Nanobody substitutions against a Pseudomonas acetyltransferase

The target is a GNAT family acetyltransferase from Pseudomonas.

Target sequence: MFEDIRSLIFAEQSLQSGMLVRGVSVEEYVQKIQEHAEFLAHYAAQNCLGFVSFYCNDFESKRGYITMVLISESGRGKGVAKQLIFGVLSIMRSRGYRTCDLEVFRSNYSAYNLYIKCGFRIVRESEESFKMSVDL

Starting nanobody, numbered sequentially along the chain: EVQLVESGGGLVQPGGSLRLSCAASGFTFSSYYMAWFRQAPGKEREFVAESRLGGLILYGASVVGRFTMSRDDSKNTVYLQMNSLRAEDTAVYYCAAKSASRTTGPFDYWGQGTLVTVSS

Computed backbone of the complex, before any changes:
């Protein structure tokens, strides 16, 4: 079990009253990303300030995917999210990937604005969310 | 002369924990990415974790959530805390280093490895 990353996900799910992870249980989601995702995490000493979980395993399409960006309370206001996202994009680019995709809830204004500032653009809309993409 | 010296390997039961250390010398530690790899008998070397600069750590999927890498620039040392160990974690664990000026390409320096055995 990824204790630092797991702790951040469970704490944030509690703070958001179940709105961080939707459609499946938090336990199911955590198991899936633990088995299949890579993680870029930012530590200050022994404290995890945040992470990005991502898939970089579609060698045919060469499309990367960010599945979660989560910043701890102590990591907020320090540019940690932008640093982590650019770090993931740099990794994907170095592996020859062409795009990075993600999905964000329409109601998550801060995440949406962050992704816009990182160069993502909307490519599809649904009732509840935006699918966004950036070229690498 | 560059040296990477791993320590902390040993025999442990499934579900147990070990902490590996890698002491580095012979280069400007703060300018290098440090990494852990492992190799099980008969298998190819597998990426475990990489400590980049600025507190950024990349984890492979097979170990994420169970292993935690850390870095202490004042001691020129990286650590790998391994929890919830399983039989498939049995391997020789290697420390590796490469200049942060090269984001791609092979690691420049490798330690001799430390054996971790997870068995009843």
């Amino acid at each position: 079990m990824f204790e630092d990353i797991r702790s951040l996900i469970f704490a944030e799910q509690s703070l958001q009253s179940g709105m961080l992870v939707r459609g499946v249980s938090v336990e199911e989601y955590v198991q899936k990303i633990q088995e299949h995702a890579e993680f870029l995490a930012h530590y200050a000493a022994q404290n995890c300030l945040g992470f990005v979980s991502f898939y970089c395993n579609d060698f045919e399409s060469k499309r990367g995917y960010i599945t979660m960006v989560l910043i701890s309370e102590s990591g907020r206001g320090k540019g940690v999210a932008k640093q982590l996202i650019f770090g993931v994009l740099s990794i994907m680019r170095s592996r020859g990937y062409r795009t990075c995709d993600l999905e964000v809830f329409r109601s998550n204004y801060s995440a949406y604005n962050l992704y816009i500032k990182c160069g993502f653009r909307i490519v599809r809309e649904s009732e509840e969310s935006f699918k966004m993409s950036v070229d690498l | 002369e560059v040296q990477l010296v791993e320590s902390g390997g040993g025999l442990v039961q499934p579900g147990g924990s070990l902490r590996l250390s890698c002491a580095a010398s012979g280069f400007t530690f703060s300018s290098y990415y440090m990494a852990w790899f492992r190799q099980a008998p008969g298998k190819e070397r597998e990426f475990v974790a990489e400590s980049r600069l600025g507190g950024l750590i990349l984890y492979g999927a097979s170990v994420v959530g169970r292993f935690t890498m850390s870095r202490d620039d004042s001691k020129n040392t990286v650590y790998l805390q391994m929890n919830s160990l399983r039989a498939e974690d049995t391997a020789v664990y290697y420390c590796a280093a490469k200049s942060a000026s090269r984001t791609t390409g092979p690691f420049d320096y490798w330690g001799q490895g430390t054996l971790v055995t997870v068995s009843s």

All structures and outcomes here are computed predictions, with nothing measured in the lab.

Problem 1. How does the starting binder fare with R52E, G55S, L56E and I57F in CDR2?

Solution. It ranks far lower, and the model cannot place it reliably. Binder Leu56 originally nestles among target Leu40, His42, Gln83 and Leu84. Burying glutamate's charge there is probably costly, though any of the four substitutions could contribute. The start remains the best design so far, on which each step builds.

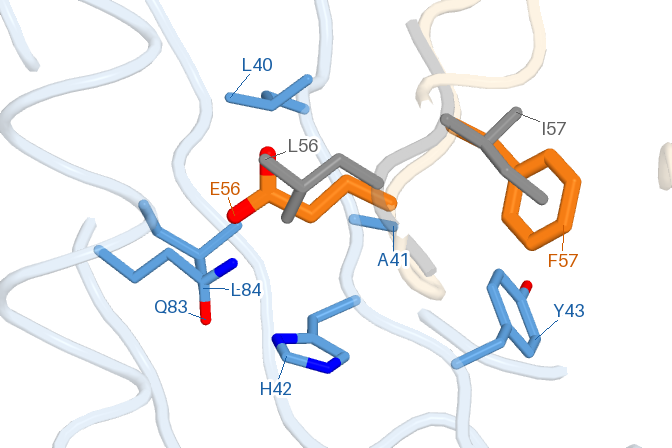
L56E and I57F overlaid on the earlier pose near target Leu40, His42 and Tyr43, with old side chains gray, new ones orange and target residues blue. These views use one predicted model apiece and draw its polar contacts as dashes; the text counts only contacts that most of the models share.

Problem 2. What do G54N and L58K do in CDR2?

Solution. The variant ranks far lower, with its position uncertain. Binder Gly54 had a backbone hydrogen bond to target His42, while Leu58 lay against target Phe54 and Ile91. Charged lysine seems ill suited to that hydrophobic surface.

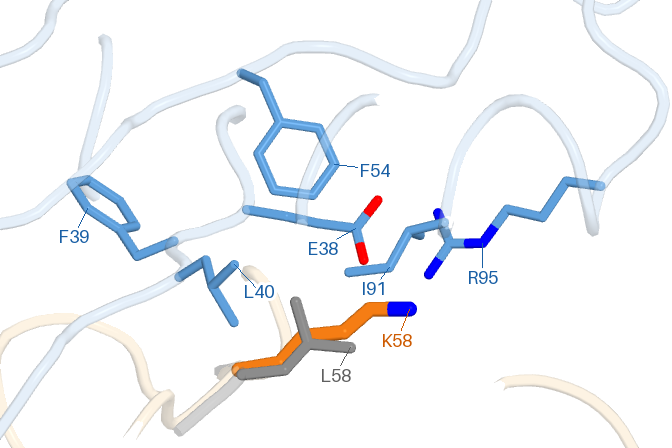
L58K overlaid on the earlier pose near target Leu40, Phe54 and Ile91.

Problem 3. How do R52K, L56E, I57L and Y59F compare in CDR2?

Solution. They rank far lower, without a dependable binding mode. Binder Ile57 and Tyr59 paired backbones with target Ala41 and Phe39, bonds that leucine and phenylalanine could in principle keep. Beside these mild swaps, the charge at 56 is again the likeliest cause.

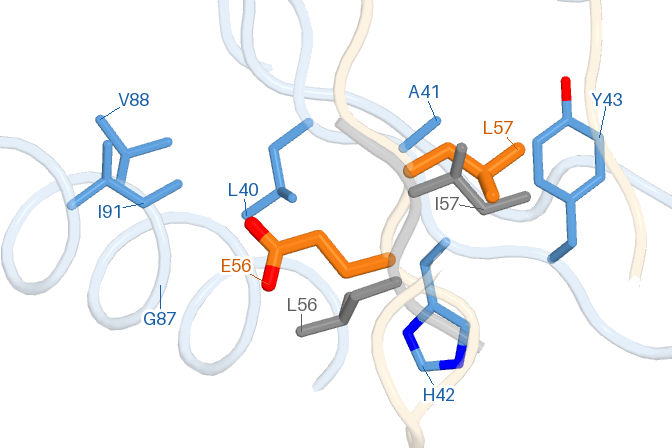
L56E and I57L overlaid on the earlier pose near target Leu40, Ala41 and His42.

Problem 4. What follows from R52A, G54R and Y59I in CDR2, with T104S in CDR3?

Solution. The design ranks far lower and cannot be docked with confidence. Binder Arg52 and Thr104 rested against Ile91 and Ser94 of a target helix. Shortening them may give up contact, while arginine at 54 may crowd the loop.

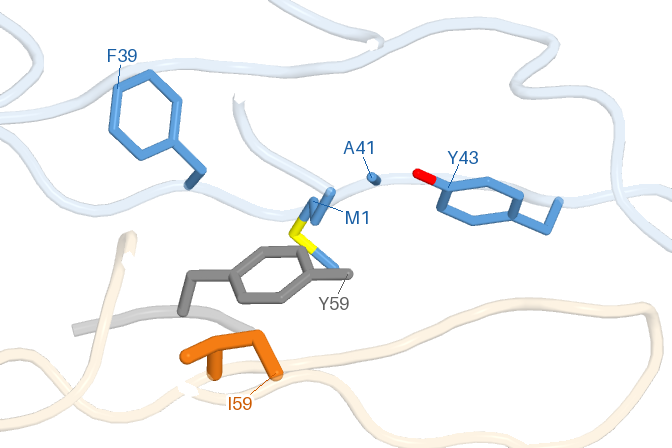
Y59I near target Met1, Phe39, Ala41 and Tyr43.

Problem 5. Where do G55L and L58F in CDR2 leave the design?

Solution. It ranks lower, and its placement is unclear. Binder Gly55 shared a backbone hydrogen bond with target Tyr43, and leucine may strain that geometry. Phenylalanine keeps position 58 hydrophobic but may fit poorly beside target Phe54 and Ile91.

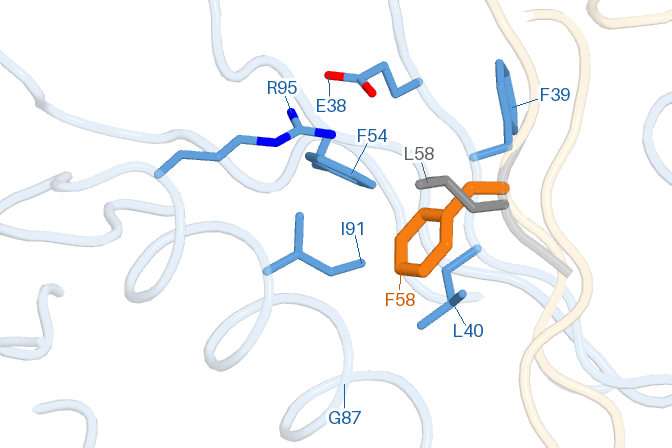
L58F overlaid on the earlier pose near target Leu40, Phe54 and Ile91.

Problem 6. What is the effect of R52E with G55M in CDR2?

Solution. This pair ranks far lower, leaving no trustworthy pose. Glutamate reverses the charge at 52 and shortens the chain that reached target Ile91. Methionine adds bulk where glycine met target Tyr43. Either could be responsible.

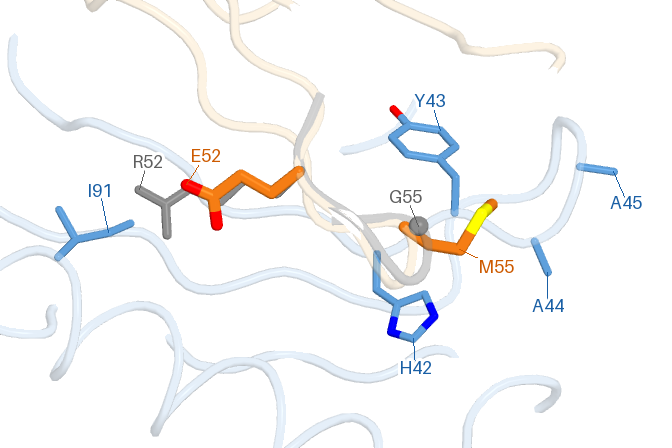
G55M and R52E overlaid on the earlier pose near target His42, Tyr43 and Ile91.

Problem 7. How do G54K and Y59L fare in CDR2?

Solution. They rank lower, with the binding mode unresolved. Both original residues bonded through their backbones, to target His42 and Phe39 respectively. Lysine may restrict a turn that needs glycine's flexibility, but this step cannot separate the two effects.

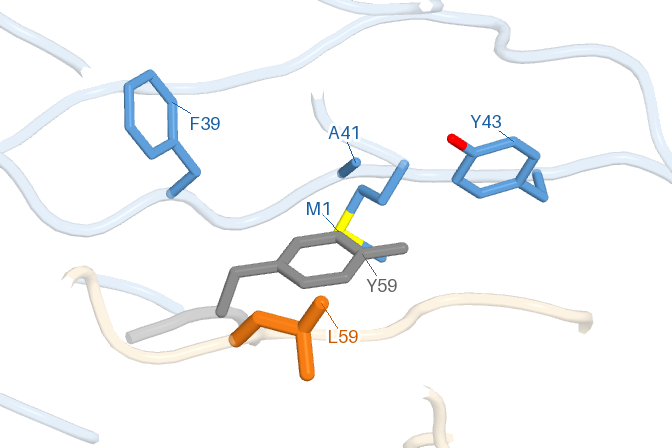
Y59L near target Met1, Phe39, Ala41 and Tyr43.

Problem 8. What happens with K98F and T103Y in CDR3?

Solution. The result ranks far lower and has no reliable placement. Neither original residue touched the target consistently, so contacts do not explain the drop. The new aromatic rings might reshape the loop.

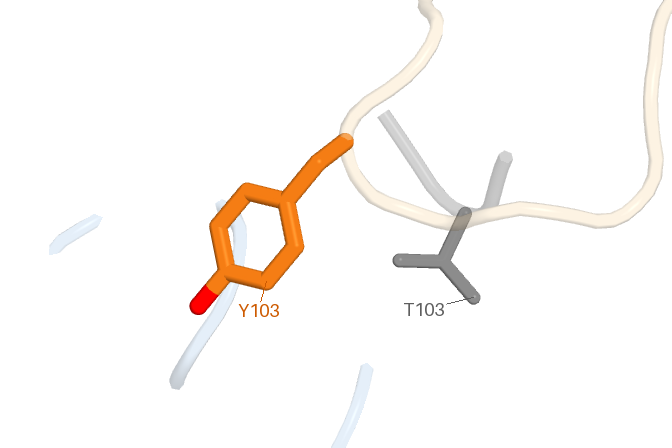
T103Y overlaid on the earlier pose, with no target residue close enough to draw.

Problem 9. How does the binder respond to Y33N in CDR1 and G55N in CDR2?

Solution. It ranks higher and becomes the best design so far, carrying both substitutions forward. Binder position 33 still has no lasting target contact, and Asn55 keeps the backbone bond with target Tyr43. Binder Tyr59 gains a hydrogen bond to that same tyrosine, while Gly54 loses its bond to target His42 and Leu56 leaves target Gln83. Asparagine readily adopts turn conformations typical of glycine, which may suit position 55, though Y33N could also contribute.

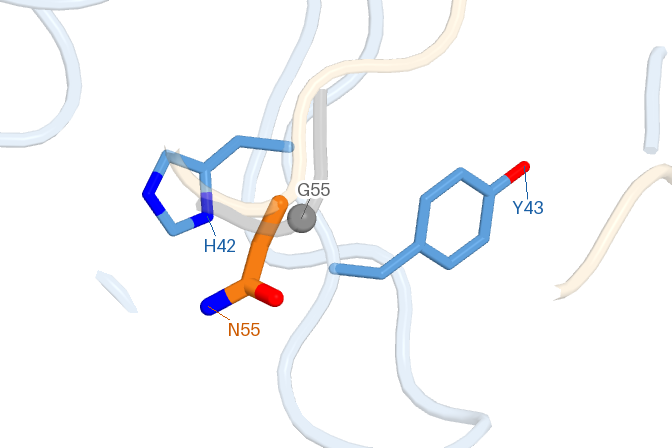
G55N beside target His42 and Tyr43.

Problem 10. What comes of N55G and L58P in CDR2?

Solution. The design ranks far lower, with an uncertain pose. Glycine at 55 was compatible with the starting pose, so suspicion falls on proline. It replaces the leucine against target Phe54 and Ile91, and its ring could distort the backbone pairing on either side.

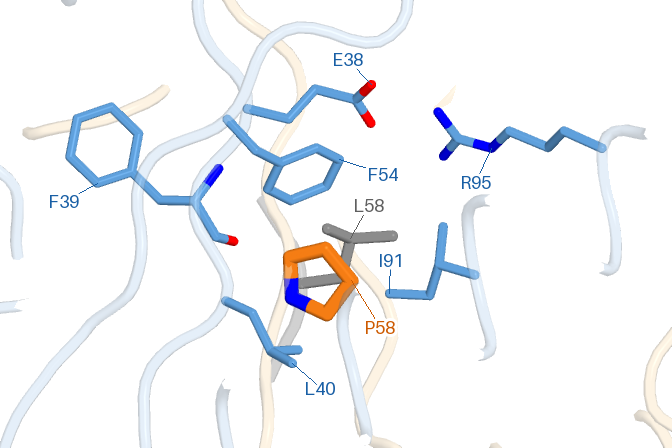
L58P overlaid on the earlier pose near target Phe39, Leu40, Phe54 and Ile91.

Problem 11. How do G54Y and Y59F compare in CDR2?

Solution. They rank far lower, and the model finds no convincing placement. Binder Gly54 only grazed target His42 and Gln83, yet a large ring may not fit there. Phenylalanine at 59 also lacks the hydroxyl that bonded to target Tyr43.

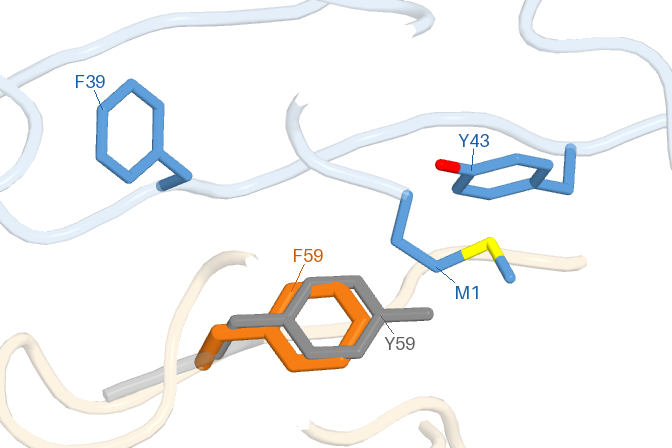
Y59F near target Met1, Phe39 and Tyr43.

Problem 12. What do L58N and Y59F do together in CDR2?

Solution. The variant ranks lower, and its pose shifts. Binder Asn58 hydrogen-bonds to the backbone of target Phe39 instead of covering target Phe54 and Ile91. Binder Phe59 keeps its backbone pairing but loses target Met1 and Tyr43. Binder Ile57 and Thr104 also part from target Tyr43 and Ser94. The new polar bond apparently cannot repay these losses.

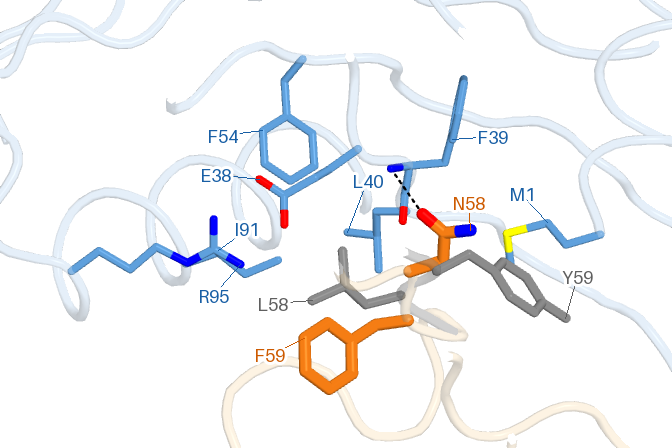
L58N and Y59F near target Met1, Phe39, Phe54 and Ile91.

Problem 13. What follows from I57M and Y59I in CDR2, with T104P and P106E in CDR3?

Solution. This design ranks far higher, and all four substitutions are kept. Binder Met57 trades side-chain contact with target Tyr43 for Met1. Binder Ile59 gives up the bond to Tyr43 and lies against target Met1 and Phe39. Both retain their backbone pairing.

Binder Pro104 still meets target Ser94, while Glu106 makes no persistent contact. Binder Asn55 now leans on target His42 and Tyr43, and Leu56 regains target Gln83. Closer hydrophobic packing along the strand plausibly helps, but no substitution earns sole credit. Y59I also appeared in step 4, so its partners matter.

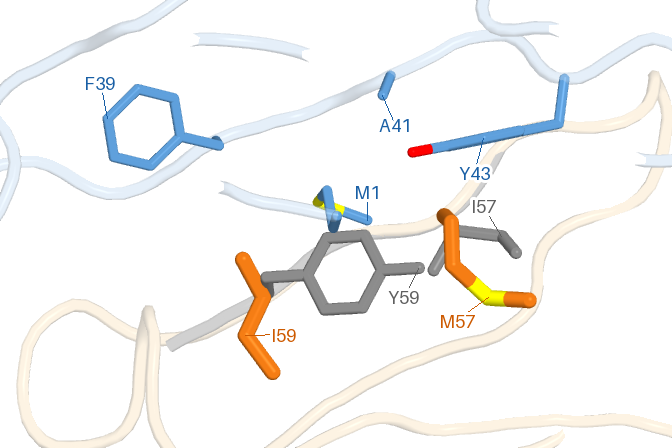
Y59I and I57M near target Met1, Phe39, Ala41 and Tyr43.

Problem 14. Where do G54S and N55Y in CDR2 leave the design?

Solution. It ranks lower. Binder Ser54 loses the backbone bond that glycine now makes to target Gln83. Binder Tyr55 still touches target His42 and pairs backbones with target Tyr43, but no longer nestles against the latter. Binder Met57 picks up that contact, while Leu56 loses target Leu40. The turn seems sensitive to added bulk.

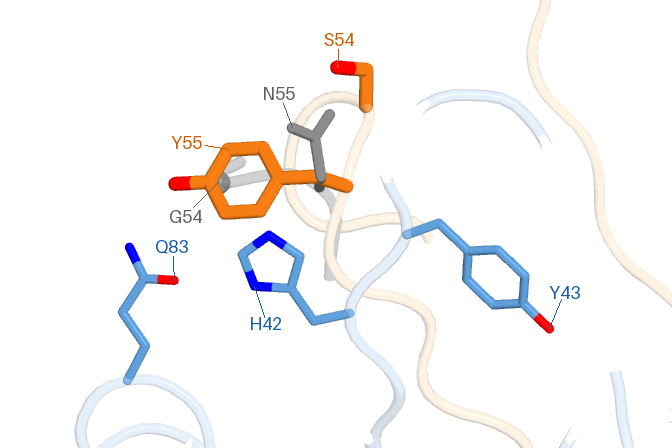
N55Y and G54S near target His42, Tyr43 and Gln83.

Problem 15. What is the effect of P104N and F107Y in CDR3?

Solution. The pair ranks higher and enters the best design so far. Binder Asn104 merely brushes target Ser94, where proline sat closely, and position 107 has no sustained contact before or after. The contacts do not account for this gain.

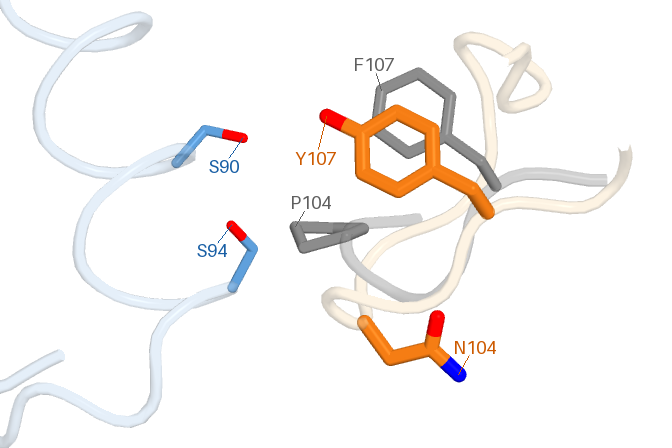
P104N and F107Y, with target Ser90 and Ser94.

Problem 16. How do G54Q in CDR2 and G105E in CDR3 fare?

Solution. They rank lower. Binder Gln54 keeps the backbone bond to target Gln83 and adds a side-chain bond. Binder Glu105 replaces glycine's backbone pairing with target Ser94 by a side-chain bond, and lies against target Ser94 and Arg95. However, binder Leu58 loses target Leu40, and Ile59 loses side-chain contact with target Phe39. The added polar contacts may come at the expense of central packing.

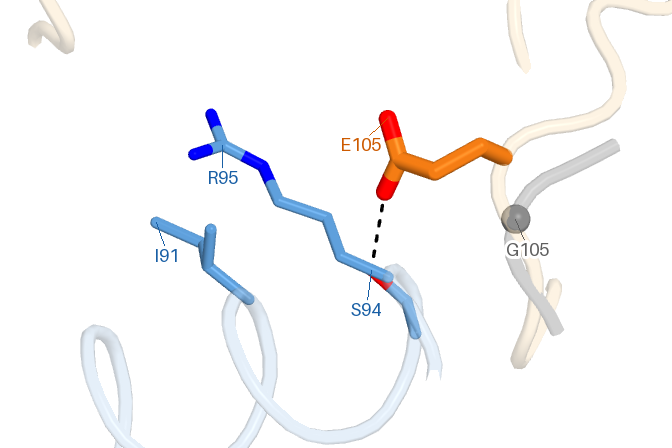
G105E near target Ile91, Ser94 and Arg95.

Problem 17. What happens with L56E and L58A in CDR2?

Solution. The variant ranks far lower and cannot be positioned reliably. Together the two leucines covered target Leu40, His42, Phe54, Gln83, Leu84 and Ile91. Adding a charge at one and truncating the other probably dismantles the interface's hydrophobic core.

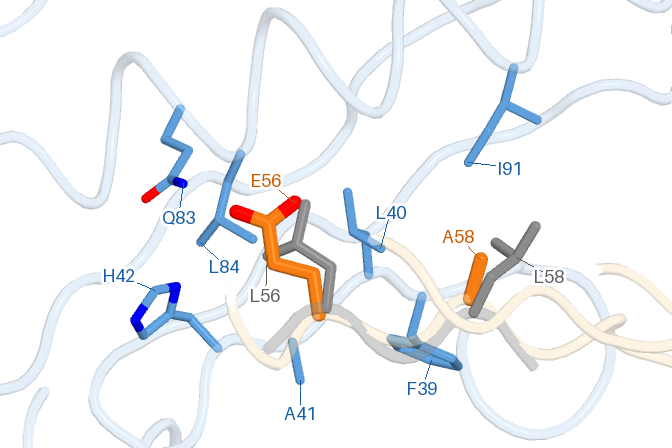
L56E and L58A overlaid on the earlier pose near target Leu40, His42, Leu84 and Ile91.

The best design overall comes from step 15. It ranks far higher than the start, has a confidently predicted interface, and carries Y33N, G55N, I57M, Y59I, T104N, P106E and F107Y.

Final sequence: EVQLVESGGGLVQPGGSLRLSCAASGFTFSSYNMAWFRQAPGKEREFVAESRLGNLMLIGASVVGRFTMSRDDSKNTVYLQMNSLRAEDTAVYYCAAKSASRTNGEYDYWGQGTLVTVSS

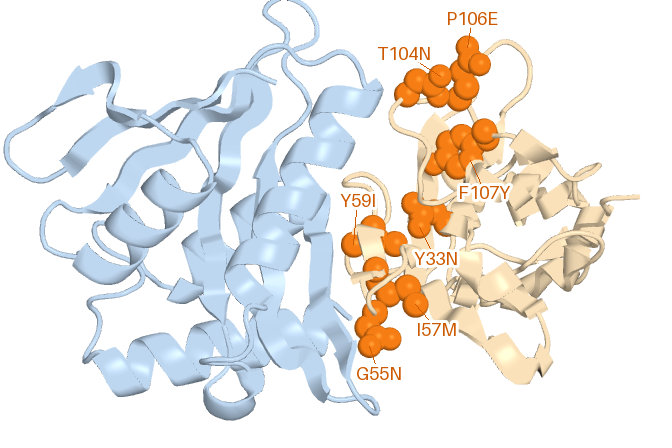
The whole final complex, with the target pale blue, the binder pale orange and side chains that differ from the start as orange spheres.

The predictions favor a CDR2 that pairs with the target's strand, joining the backbones of binder Asn55, Met57 and Ile59 to target Tyr43, Ala41 and Phe39. They favor leucines at 56 and 58 to fill the hydrophobic surface around target Leu40, Phe54, Leu84 and Ile91, and nonpolar side chains at 57 and 59 against target Met1.

Around this core, they favor binder Gly54 and Gly105, whose backbones bond to target Gln83 and Ser94, and Arg52, which bonds to target Ser90 and rests on Ile91. The binder's unchanged framework residues Ala61 and Val64 add contact around target His36 and Phe39.

The predictions argue against charge at 56, replacing Leu58, Gly54 or Arg52, large side chains at 55, and trading hydrophobic packing for extra hydrogen bonds. Every step combined substitutions, so each single-position preference remains an inference.